Scientist: The target is a PepSY-like domain-containing protein from Alistipes: MKKIILVLACAFGALALNAQTEKVVFGKMPKSAQEFVQTYFAKENVQDVELNRDDKSEKYTVSFANGNQVVFDNSGDWTEINMKVGPVPANVVPANIKAHVSNNYSKYQIVQMMQNDKGYQVKLSNGTDLYYDKDGNILKTSD

The starting minibinder is: DSSSLSSSEKQEIKQIIREIFNKIEDYLEKLIEKEKKKGKKGKKAKELLLKIANIAYNIKQNMLNIVDEA

This is the structural model for those sequences.
Amino acid sequence: MKKIILVLACAFGALALNAQTEKVVFGKMPKSAQEFVQTYFAKENVQDVELNRDDKSEKYTVSFANGNQVVFDNSGDWTEINMKVGPVPANVVPANIKAHVSNNYSKYQIVQMMQNDKGYQVKLSNGTDLYYDKDGNILKTSD
Amino acid sequence: DSSSLSSSEKQEIKQIIREIFNKIEDYLEKLIEKEKKKGKKGKKAKELLLKIANIAYNIKQNMLNIVDEA
Repeated sequence: MKKIILVLACAFGALALNAQTEKVVFGKMPKSAQEFVQTYFAKENVQDVELNRDDKSEKYTVSFANGNQVVFDNSGDWTEINMKVGPVPANVVPANIKAHVSNNYSKYQIVQMMQNDKGYQVKLSNGTDLYYDKDGNILKTSD
Repeated sequence: DSSSLSSSEKQEIKQIIREIFNKIEDYLEKLIEKEKKKGKKGKKAKELLLKIANIAYNIKQNMLNIVDEA
């Protein structure tokens, strides 16, 4: 009895209680997120802005018409950049990371970045993952 | 040739564009909130208004970019 109830609660709880997604206007985002998009993605057409809420977080996902995407936390700081077209804008990339990639992986472009309080994860156009601390020092690579 | 815009002329034109489109976007947001309050009855109108608001934002940014390039 408890196992059946737990399975049903997980199935419906995941759909009903843990996440909400709402399309919002661009101006609903924190000002810092709006300014980031207007500065670094100025020529890209916004297709959707989604507000995603769950029990512990609130984040905004900007989807551009070309398939590029930027995710912001509730404070308006970017946490994820996913590029389908072109590389991550160079001016977004921390200088140490940009230098390390250009010196050691000059054939490839940065196509995805994620960040949190511990550092950065960078994905290159050949599928390589690179990990850096918050100061931009290389921590490890993947194949 | 005397056809280029000065930096001060560019900023004046950009400010006019922002003023016009910010008013349009603000009004659309009010309409979106009104339709959101209708629940399911307002869903289609809200979705249309959201698309229009995104188009208005994109037009504003494109016009600002054109002015910068002049």

All structures and binding outcomes here are computed, not measured.

In the first trial, what does Ile32Met/Asn58Arg do to the binder?

Colleague: It greatly impairs predicted binding. Ile32, on the binder's first helix, only grazes target Val25. Asn58, on the second, rests against target Asn45 and hydrogen-bonds to the Val46 backbone. The variant has no reliable pose, and neither substitution can be singled out. The starting design remains the parent sequence.

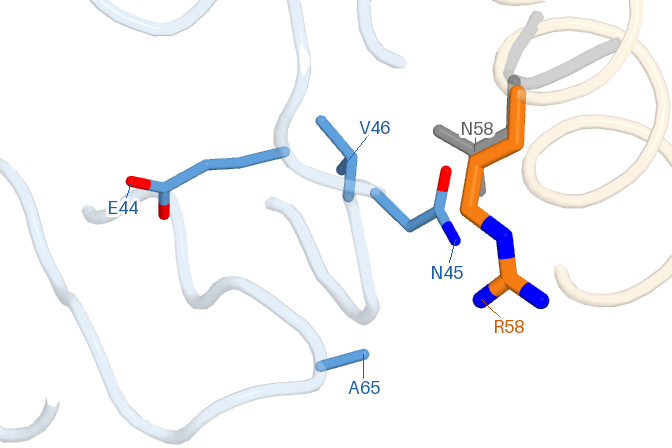
Asn58Arg overlaid on the parent's pose near target Glu44, Asn45 and Val46, with the old side chain gray, the new orange and target residues blue. Here and below, any dashes link polar atoms that lie close in one sampled model; the text goes by what most predictions agree on, which may be fewer bonds.

Scientist: Is Asn54Met/Asn62Val better, worse or a tie?

Colleague: Worse, in the prediction. On the second helix, Met54 lies against target Val46 and Asp48 but gives up Asn54's hydrogen bond to the target's Gln47 backbone. Binder position 62 skims target Asn45 either way, and binder Tyr57 gains contact with target Gln38. The added packing may not repay the lost bond.

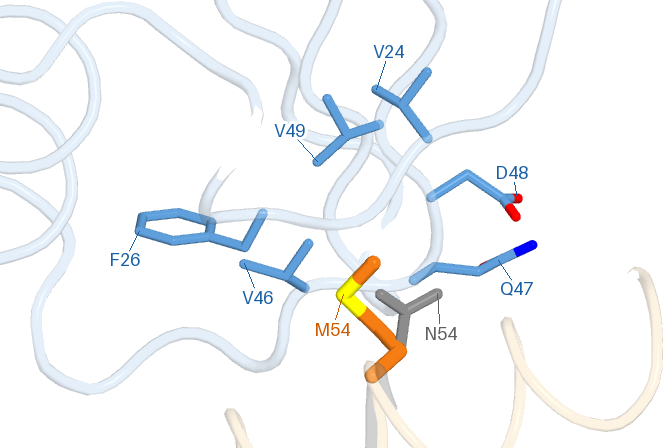
Asn54Met beside target Val46, Gln47 and Asp48.

Scientist: Consider Asn58Gln. Does it raise, lower or preserve binding?

Colleague: It sharply lowers predicted binding, leaving no dependable pose. Glutamine keeps the amide but adds a methylene, which suggests that the bond to the target's Val46 backbone needs asparagine's shorter reach.

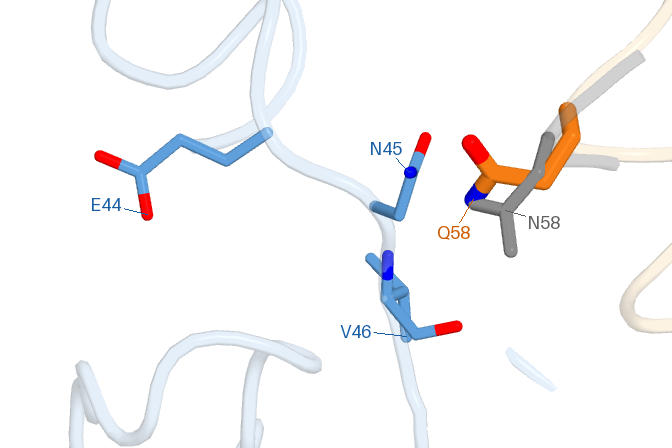
Asn58Gln near target Glu44, Asn45 and Val46.

Scientist: How would you categorise Lys36Leu?

Colleague: Affinity-reducing, as modelled. Lys36, on the first helix, forms a salt bridge with target Glu22. Uncharged leucine cannot replace that and finds no lasting contact.

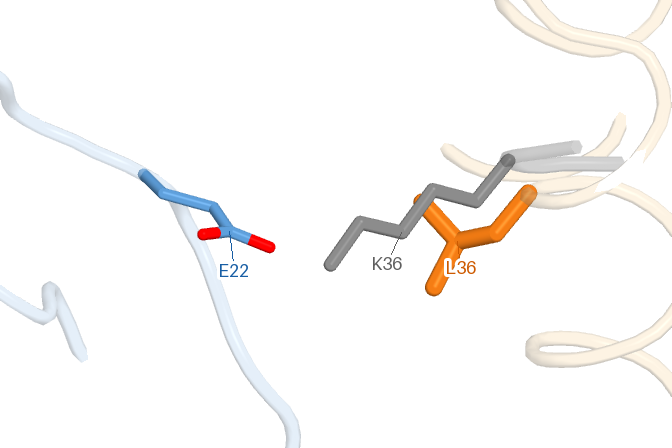
Lys36Leu with target Glu22.

Scientist: Explain what Glu69Tyr does.

Colleague: It impairs predicted binding. Glu69, at the end of the second helix, pairs with target Lys43. Tyrosine removes the negative charge behind that salt bridge, and the binder's placement becomes uncertain.

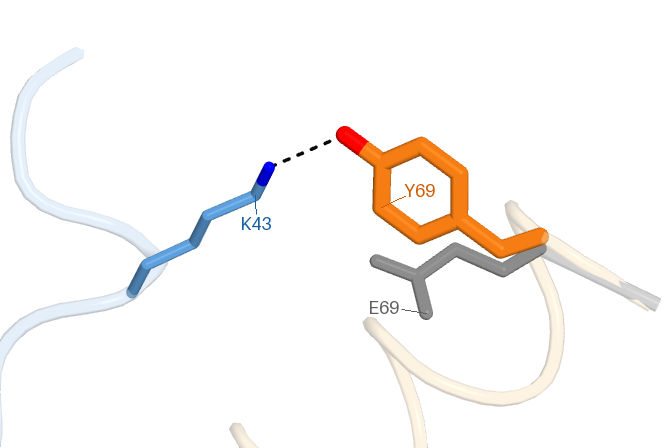
Glu69Tyr with target Lys43.

Scientist: How would you tag Tyr57Leu against the parent sequence?

Colleague: Worse, as computed. Tyr57, on the second helix, sits against target Phe26 and Val46. Leucine touches the same hydrophobic pair, so the contacts don't explain the drop.

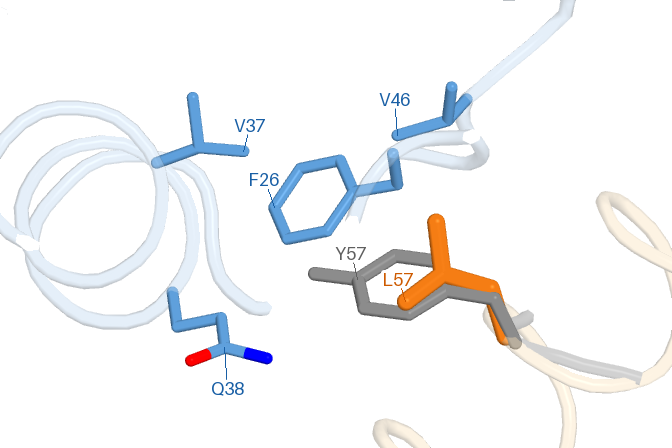
Tyr57Leu among target Phe26, Val37, Gln38 and Val46.

Scientist: Does Glu29Gln/Tyr57Phe raise, lower or preserve binding?

Colleague: It is predicted to lower it greatly. The first helix loses a charge where Glu29 meets target Val25, and binder position 57 loses its hydroxyl. With no trustworthy pose, the blame cannot be divided.

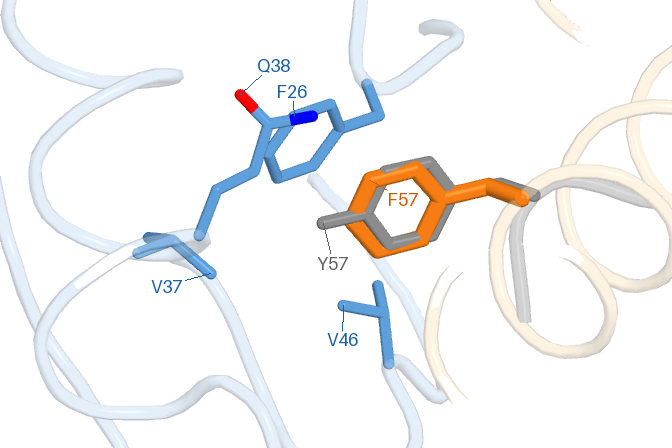
Tyr57Phe among target Phe26, Val37, Gln38 and Val46.

Scientist: Which category fits Tyr57Lys?

Colleague: Strongly affinity-reducing in the prediction, with no settled pose. Replacing a ring with a charged side chain beside target Phe26 and Val46 is probably costly, since neither can compensate a buried charge.

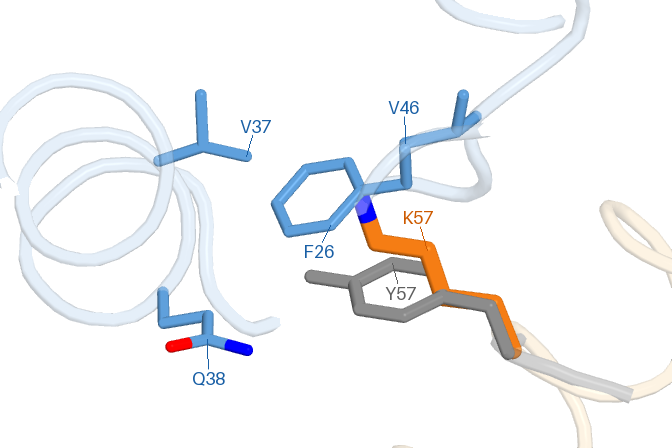
Tyr57Lys overlaid on the parent's pose near target Phe26 and Val46.

Scientist: What does Glu29Met/Asn54Trp do?

Colleague: It severely impairs modelled binding. The original residues touch target Val25 and bond to the Gln47 backbone, respectively, while the variant cannot be placed with confidence. Tryptophan may be too bulky, but its effect isn't isolated.

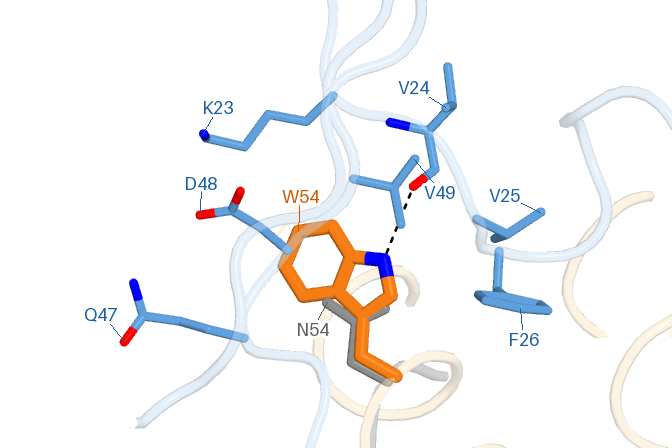
Asn54Trp near target Val24, Gln47, Asp48 and Val49.

Scientist: And Tyr57Phe alone: better, worse or a tie?

Colleague: Predicted to be worse. Phenylalanine keeps target Phe26 and Val46 and adds Gln38, so no lost contact accounts for it. The drop is smaller than with Glu29Gln included, implying that binder Glu29 matters too.

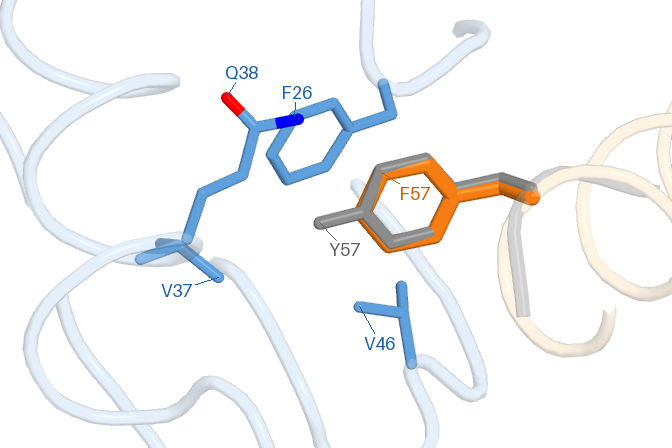
Tyr57Phe beside target Phe26, Gln38 and Val46.

Scientist: Consider Asn58Lys. Which way does binding go?

Colleague: Far lower, by prediction, and the pose is unreliable. Like arginine and glutamine, lysine is longer than asparagine, supporting the idea of a close fit against target Asn45 and the Val46 backbone.

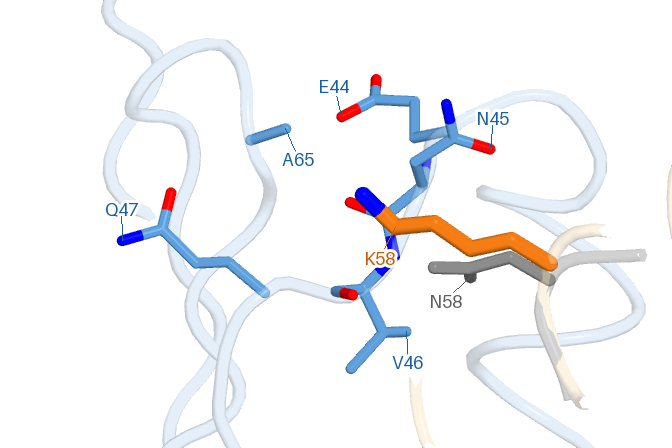
Asn58Lys overlaid on the parent's pose near target Glu44, Asn45 and Val46.

Scientist: How would you categorise Asn54Tyr?

Colleague: Affinity-enhancing, as modelled. Asparagine's bond to the target's Gln47 backbone gives way to bonds with the backbones of Val24 and Val49, while the ring nestles against target Val24, Gln47 and Asp48. Tyrosine seems to bridge two stretches of the target by combining a broad surface with a polar tip. This becomes the parent sequence.

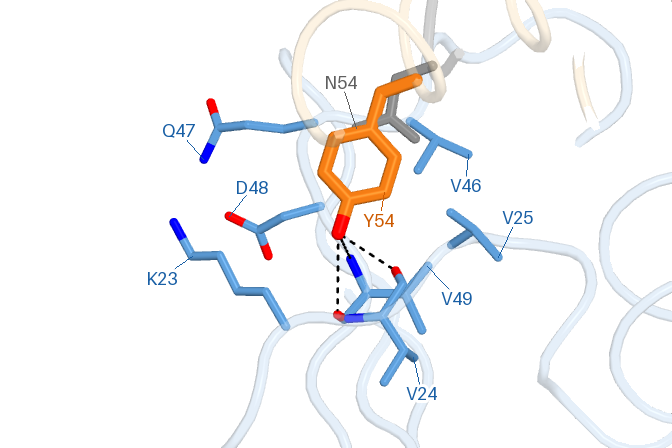
Asn54Tyr among target Val24, Gln47, Asp48 and Val49.

Scientist: Explain what Gln61Asp does on that background.

Colleague: It greatly impairs predicted binding. Gln61, on the second helix, brushes target Gln38 and Ala42, whereas aspartate brushes Ala42 and Lys43. Binder Glu25 gains contacts with target Val25 and Gly27, but binder Glu33 loses its salt bridge to target Lys28, and binder Leu50 leaves target Val25. A short, charged side chain may shift how the helices sit.

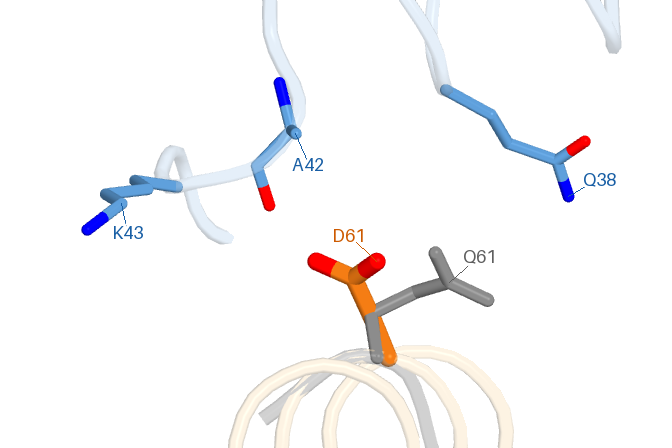
Gln61Asp near target Gln38, Ala42 and Lys43.

Scientist: Which tag does Asn65Asp get?

Colleague: Worse, as computed. Asn65, late in the second helix, hydrogen-bonds to the target's Ala42 backbone, while aspartate only skims target Ala42 and Lys43. The likely reason is that a carboxylate cannot donate a hydrogen bond as an amide can.

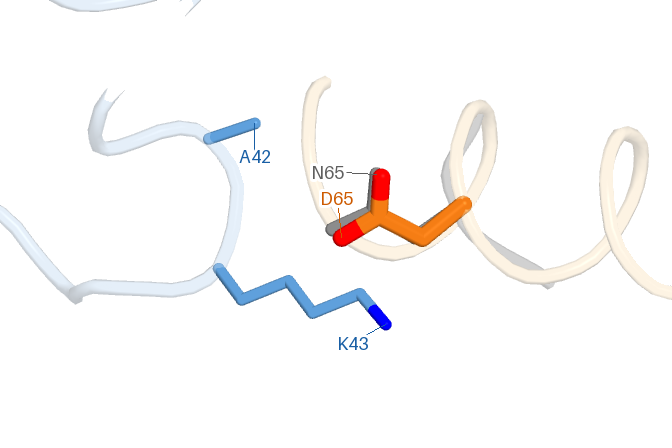
Asn65Asp beside target Ala42 and Lys43.

Scientist: Does Tyr54Leu raise, lower or preserve binding?

Colleague: It lowers expected binding steeply. Leucine loses the backbone bonds to target Val24 and Val49 and makes only glancing contact with target Phe26 and Val46 through Val49. A new hydrogen bond from binder Asn62 to target Asn45 doesn't compensate. Hydrophobicity alone appears insufficient here.

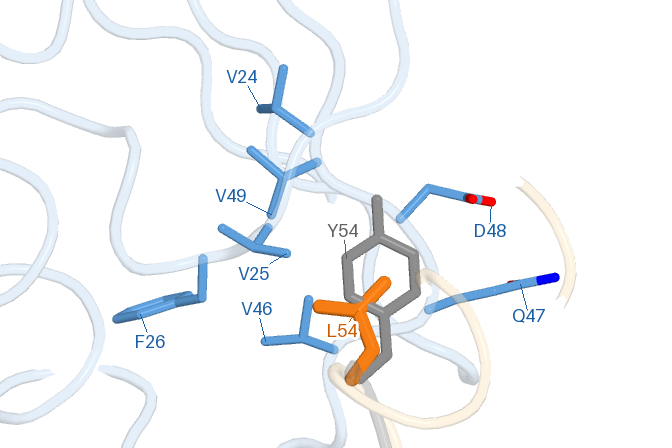
Tyr54Leu near target Val24, Phe26 and Val46 through Val49.

Scientist: Which category fits Tyr57Leu/Gln61Met?

Colleague: Affinity-enhancing, in the prediction. Leu57 keeps contact with target Phe26 and Val46, and Met61 settles against target Ala42, which glutamine only brushes. Binder Glu25 gains contact with target Val25 and a bond to the Gly27 backbone, while binder Glu33 loses its bridge to target Lys28. Flexible, nonpolar methionine plausibly suits alanine's methyl group. Tyr57Leu alone fares worse, but in a binder lacking Tyr54, so neither substitution earns sole credit. Both enter the parent sequence.

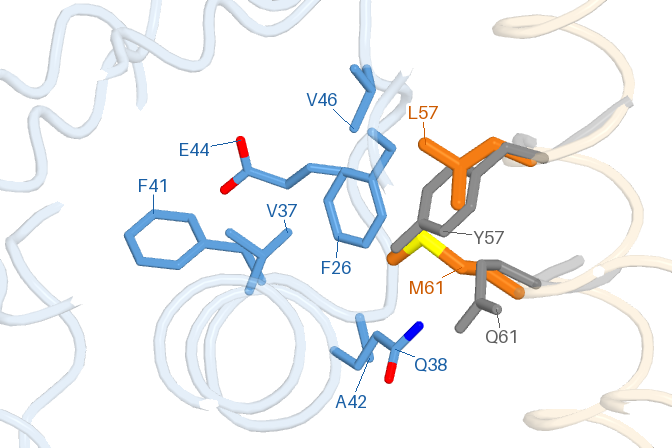
Tyr57Leu/Gln61Met among target Phe26, Gln38, Ala42 and Val46.

Scientist: What does Ser8Lys/Gln15Lys do?

Colleague: It leaves predicted binding about unchanged. Neither first-helix position holds a target contact before or after, so the added charges apparently find no partner. The parent sequence stays.

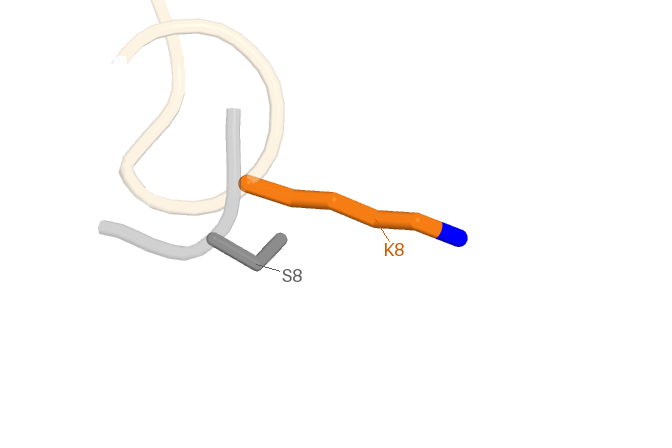
Ser8Lys, with no target residue close enough to draw.

Scientist: Is Glu19Asp/Glu33Asp better, worse or a tie?

Colleague: Roughly a tie, as modelled, and it isn't kept. Both first-helix side chains shorten but stay acidic. Neither engages the target steadily in either form, binder Glu33 having already lost its salt bridge.

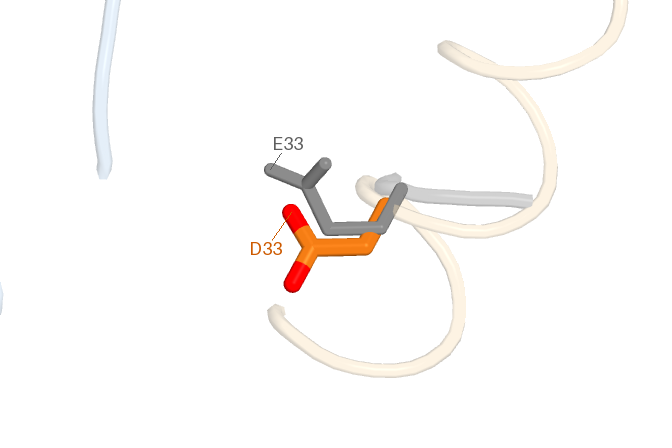
Glu33Asp, with no target residue close enough to draw.

Scientist: Consider Lys46Ala/Asn65Val. What happens to binding?

Colleague: It is predicted to be roughly preserved. Binder position 46, on the second helix, has no lasting contact either way. Val65 trades the backbone bond to target Ala42 for packing against Ala42 and Lys43. Binder Lys36 gains a bond to the target's Lys23 backbone and binder Met61 reaches target Gln38, but binder Glu33 nears the like-charged target Glu22. These changes may cancel, and the parent sequence stays.

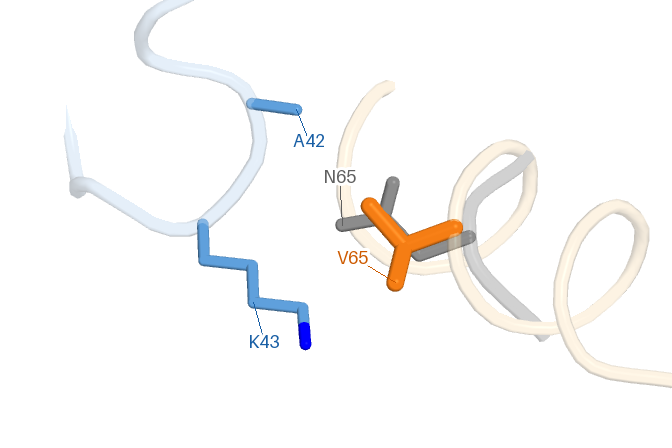
Asn65Val beside target Ala42 and Lys43.

Scientist: Which design is best overall?

Colleague: Asn54Tyr/Tyr57Leu/Gln61Met, predicted to bind far better than the start, with a confidently modelled interface: DSSSLSSSEKQEIKQIIREIFNKIEDYLEKLIEKEKKKGKKGKKAKELLLKIAYIALNIKMNMLNIVDEA

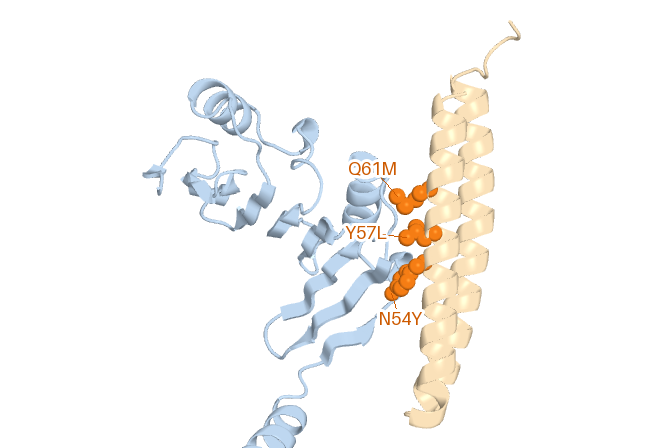
The final complex, with the target pale blue, the binder pale orange and the Asn54Tyr/Tyr57Leu/Gln61Met side chains as orange spheres.

Scientist: So what does this target want from a binder?

Colleague: The predictions favor a helix that reaches the target's exposed backbone, with tyrosine at binder position 54 bridging target Val24 and Val49, and asparagine at 58 bonding to target Val46. Binder Asn65 bonds to target Ala42, though valine is tolerated alongside Lys46Ala.

They also favor nonpolar packing: binder Leu50 on target Lys23 and Val24, and binder Leu57 and Met61, taken together, on target Phe26, Val46 and Ala42. Around these, binder Glu25 meets target Val25 and Gly27, while binder Glu29, Lys36 and Glu69 pair with target Lys28, Glu22 and Lys43, respectively.

On the binder, the predictions disfavor longer side chains at 58, leucine at 54, lysine at 57, aspartate at 61 or 65, and giving up the salt bridges at 36 and 69.